# Mutating an antibody Fv against a Bacillaceae flagellar protein

The target is a flagellar protein from Bacillaceae: MAELSNCPNCGQLFVKALRPVCDKCAREAEEKFDTVYRFIRKRDNRSASMDEVHEGTGVEKDLIIQWIREGRLRISQMPNMGIPCEHCGKTISEGKLCDSCRNKLTGELKQGDKEKEFEDRKKQSERERNKTYSTLGDRVRRDD

The starting Fv, numbered sequentially along each chain: VH: QVQLTESGPGLVAPSQSLSITCTVSGFSLTSYALHWVRQPPGKGLEWLVVIRLTDNTHYNSALKSRLSISKDNSKSQVFLKMNSLQTDDTAMYYCARGITMAYWGQGTTLTVSS VL: DIELTQSPATLSVTPGDSVSLSCRASQSIDNDLHWYQQKSHESPRLLIKYTSKSQSGIPSRFSGSGSGTDFTLSINSVETEDFGMYFCQQSYSYPITFGGGTKLEIK

Every structure and binding effect here comes from computation, and none has been measured.

## The VH loops

In round 1, VH R52H shows a large loss in predicted affinity. In the parent, this CDR-H2 arginine hydrogen-bonds to target Ser47 and the backbone of target Asp44. Histidine may be too short and rigid to reach them, but the variant has no reliable bound structure to check this against. Arg52 stays.

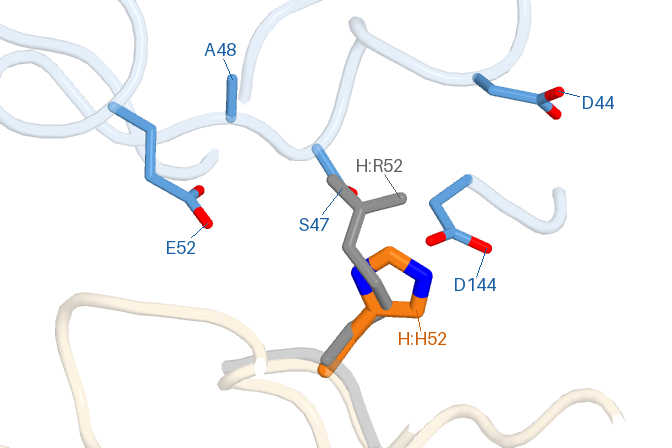
VH R52H overlaid on the parent's pose near target Asp44 and Ser47, with the old side chain gray, the new one orange and target residues blue. Dashes in these pictures mark polar contacts in a single prediction; only those that persist from model to model count as bonds in the text.

Round 2 tries VH T100E, which probably leaves the Fv binding much less tightly. VH Thr100 only grazes target Gly56, yet with glutamate the model cannot settle on a complex. Since there is little contact to lose, repulsion from nearby target Glu55 is a plausible cause. The mutation is dropped.

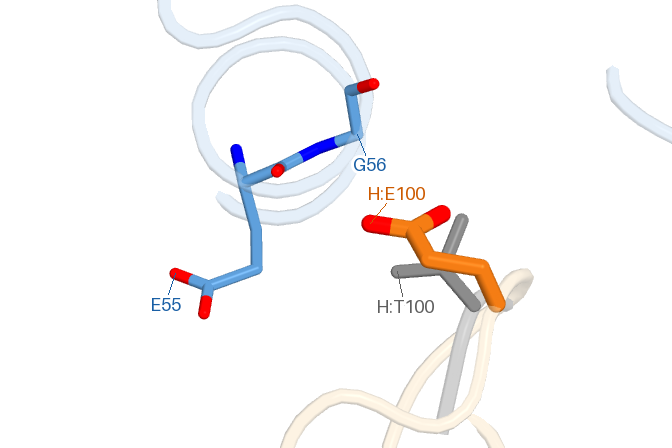
VH T100E beside target Glu55 and Gly56.

## CDR-L2

From what the model says, VL Y50H in round 3 likely diminishes binding. The tyrosine lies against target Phe39 and Lys42. Histidine instead contacts target Gly56 and Thr57, hydrogen-bonding to the Gly56 backbone. VH Tyr32 gains contact with target Glu55, but VL Asp30 loses its salt bridge to target Lys42. The trade appears unfavorable, and the parent stands.

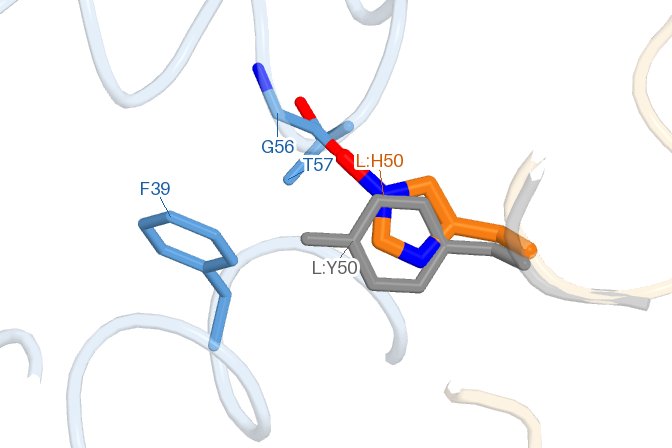
VL Y50H with target Phe39, Gly56 and Thr57, the parent overlaid on the variant's pose.

Here's what VL K53S does in round 4: it keeps predicted affinity about the same. Neither lysine nor serine holds a consistent contact with the target, so there seems to be little at stake. The parent keeps its lysine.

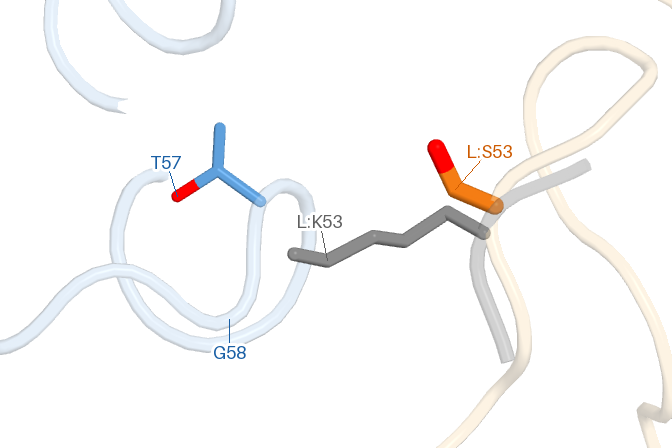
VL K53S near target Thr57 and Gly58.

Given VL Y50G, the round 5 variant is expected to fall short of the parent in binding. Glycine makes no stable contact, and target Lys42 also loses its salt bridge with VL Asp30 and hydrogen bond with VL Asn31, although VH Tyr32 again picks up target Glu55. Together with the histidine result, this suggests that the tyrosine ring both covers target Phe39 and helps hold Lys42 against CDR-L1. VL Tyr50 is retained.

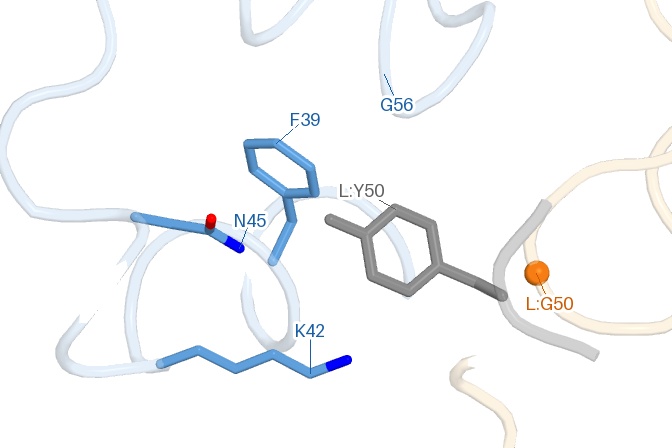
VL Y50G with target Phe39, Lys42, Asn45 and Gly56.

## CDR-L3 and CDR-H1

In round 6, VL Y94K shows a gain in predicted affinity. Tyrosine simply rests against target Asp44, whereas lysine forms a salt bridge with it. Elsewhere, VL Tyr50 gains a hydrogen bond to target Asn45, while VH Arg52 loses its hydrogen bonds to target Asp44 and Ser47. Giving the carboxylate a positive partner plausibly helps outweigh that loss. This variant becomes the parent.

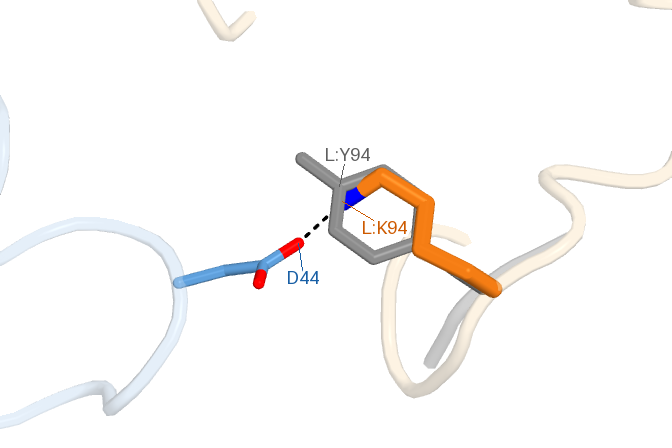
VL Y94K beside target Asp44.

VH S31T, in round 7, probably leaves the Fv binding about as tightly. The backbone hydrogen bond to target Ser49 survives, as does packing against target Asp51. A hydrogen bond to Asp51 disappears, while VL Asp30 gains a salt bridge to target Arg38. These small shifts may cancel, and serine stays.

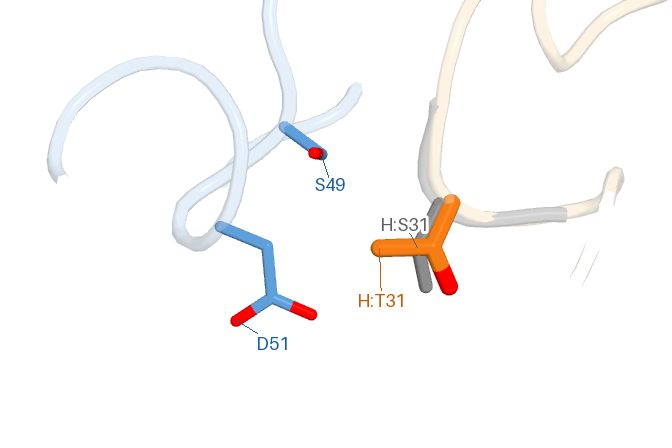
VH S31T with target Ser49 and Asp51.

## Around target Glu55 to Thr57

According to the model, VL K53E in round 8 likely has little effect on binding. In this parent the lysine just brushes target Thr57, and glutamate makes equally faint contact with target Thr35 and Gly56. Tolerance of a charge reversal suggests a peripheral position. The mutation is not kept.

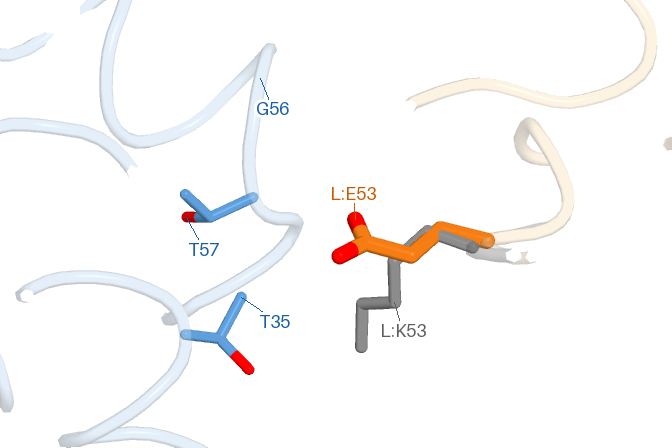
VL K53E near target Thr35, Gly56 and Thr57.

Here's what round 9's VH Y103Q does: it leaves computed affinity roughly unchanged. The tyrosine's packing against target Glu55 fades to a light touch with glutamine. Meanwhile, VH Arg52 gains a salt bridge to target Asp44 and a hydrogen bond to target Ser47, and VH Leu53 meets target Ser49, which may compensate. The parent remains as it is.

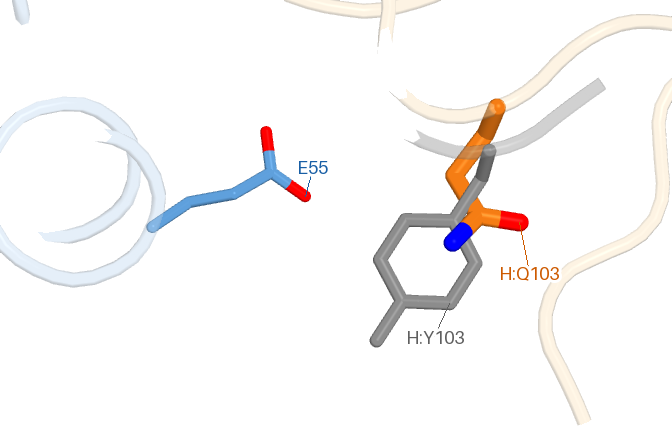
VH Y103Q beside target Glu55.

## VH against target Asp44 to Glu55

With VH R52I, the round 10 variant is expected to bind far more weakly than the parent. The arginine only skims target Asp44 and Ser47 here, so its contacts don't explain why the isoleucine variant cannot be placed with confidence. A branched hydrophobic side chain may simply suit this polar patch poorly. It is discarded.

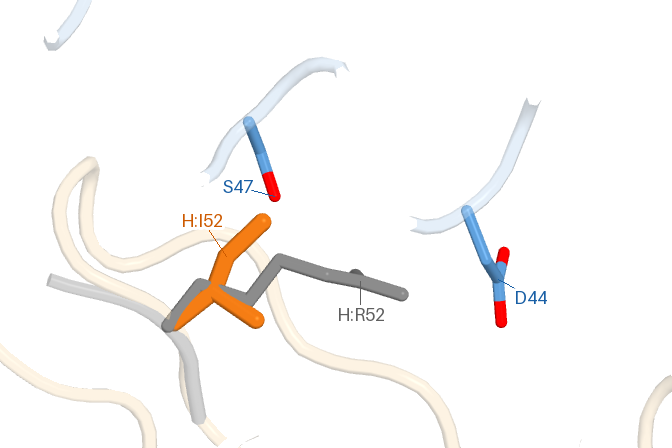
VH R52I overlaid on the parent's pose, with target Asp44 and Ser47.

Round 11's VH R97T shows a large loss in modelled affinity. This arginine, at the base of CDR-H3, forms a salt bridge with target Glu55. Threonine has neither the charge nor the reach to replace it, which may be why no convincing complex emerges. VH Arg97 stays.

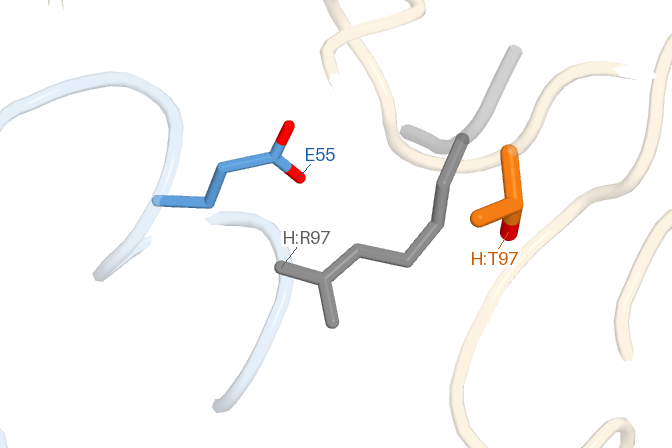
VH R97T beside target Glu55.

In round 12, VH A33Y probably leaves the Fv binding more tightly. Alanine offers only a hydrogen bond from its backbone to target Glu52. Tyrosine keeps that, lies against target Ser47 and hydrogen-bonds to the backbones of target Asp44 and Ser47. The ring apparently fills unused space while carrying its hydroxyl to the target's main chain.

Nearby, VH Arg52 settles against target Ser47, VH Leu53 contacts target Ser49, and the VH Ile99 backbone gains a hydrogen bond to target Glu52. The mutation joins VL Y94K in the parent.

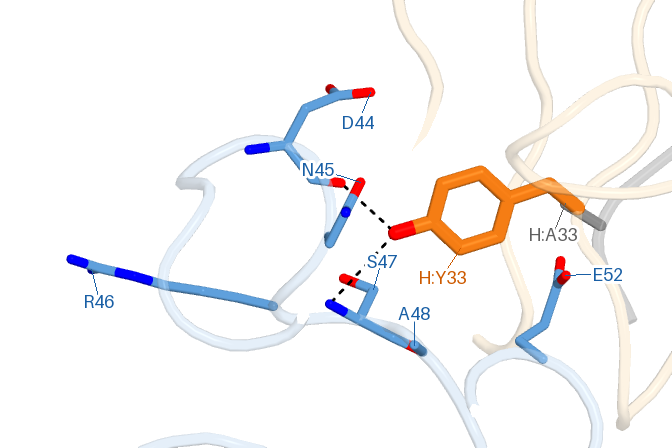
VH A33Y with target Asp44 through Ala48 and Glu52.

## CDR-L2, CDR-H3 and CDR-H2

From what the model says, VL K53Q in round 13 likely makes little difference to binding. The lysine now hydrogen-bonds to the backbone of target Thr57, and glutamine does the same while adding some packing there. As with serine and glutamate, the side chain's identity seems unimportant, and lysine is carried on.

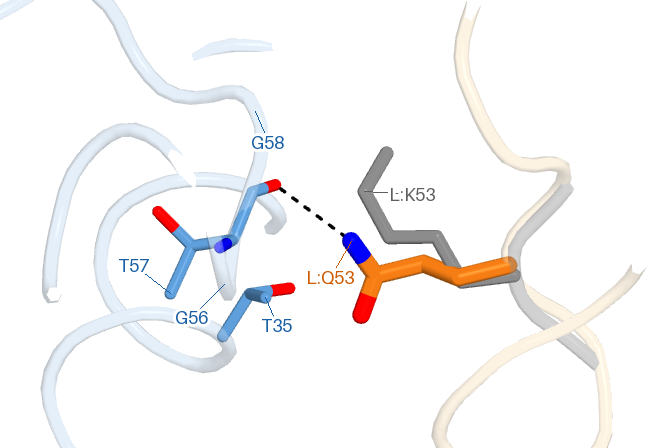
VL K53Q near target Thr35, Gly56, Thr57 and Gly58.

Here's what VH I99E does in round 14: it sharply lowers predicted affinity. The isoleucine nestles among target Phe39, Asn45, Ala48 and Glu52, while the variant yields no trustworthy binding mode. Glutamate would presumably bury a charge in a partly hydrophobic pocket, next to another acid. The mutation is rejected.

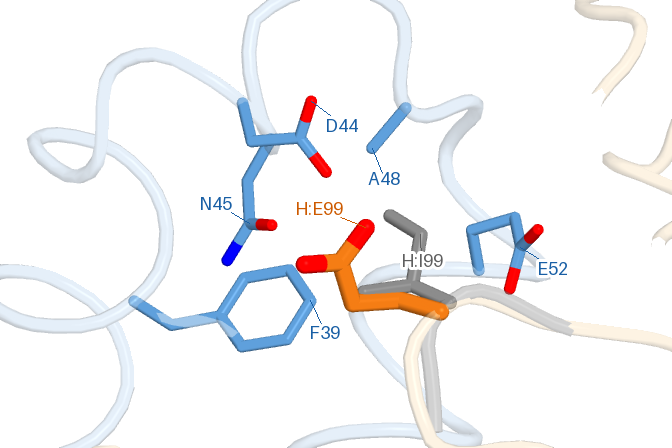
VH I99E overlaid on the parent's pose among target Phe39, Asn45, Ala48 and Glu52.

Given VH R52Q, the round 15 variant is expected to roughly equal the parent in binding. Glutamine preserves arginine's packing against target Ser47 and adds a hydrogen bond to it. A flexible polar side chain may therefore matter more than charge. However, histidine and isoleucine were tested without VH Tyr33, which could itself make this position more forgiving. The parent keeps arginine.

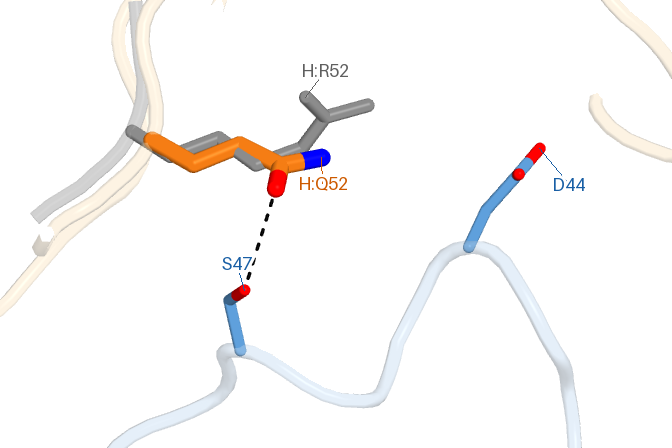
VH R52Q with target Asp44 and Ser47.

## The whole interface

The best design overall carries VH A33Y and VL Y94K: VH: QVQLTESGPGLVAPSQSLSITCTVSGFSLTSYYLHWVRQPPGKGLEWLVVIRLTDNTHYNSALKSRLSISKDNSKSQVFLKMNSLQTDDTAMYYCARGITMAYWGQGTTLTVSS VL: DIELTQSPATLSVTPGDSVSLSCRASQSIDNDLHWYQQKSHESPRLLIKYTSKSQSGIPSRFSGSGSGTDFTLSINSVETEDFGMYFCQQSYSKPITFGGGTKLEIK

It is predicted to bind far better than the starting Fv, with moderate confidence in the modelled interface.

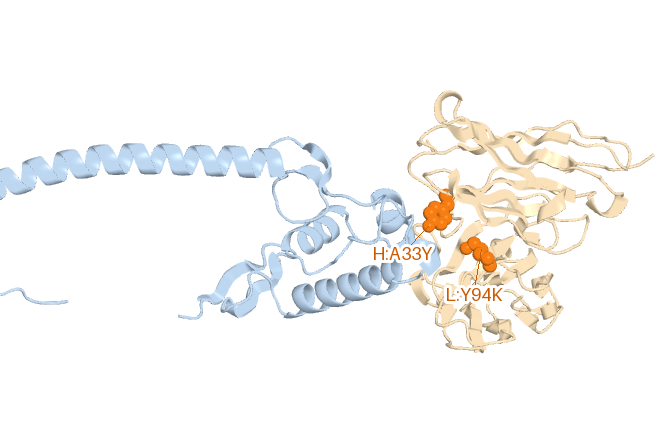
The final complex, with the target pale blue, the Fv pale orange and the VH A33Y and VL Y94K side chains as orange spheres.

The predictions favor matching this target's charges locally: VL Lys94 for target Asp44 and VH Arg97 for target Glu55. VL Asp30 and Asp32 likewise face the basic patch of target Arg38 and Lys42, though neither was mutated. For packing, they favor hydrophobic VH Ile99 and aromatic VL Tyr50 against target Phe39, plus a tyrosine at VH 33 to reach the target backbone around Ser47. VH 52 appears to suit a flexible polar residue, while VL 53, VH 31 and VH 103 tolerate the substitutions tried.

They argue against glutamate at VH 99 or 100, trading VH Arg97 for a short neutral residue, shrinking VL Tyr50, and, at least without VH Tyr33, histidine or isoleucine at VH 52.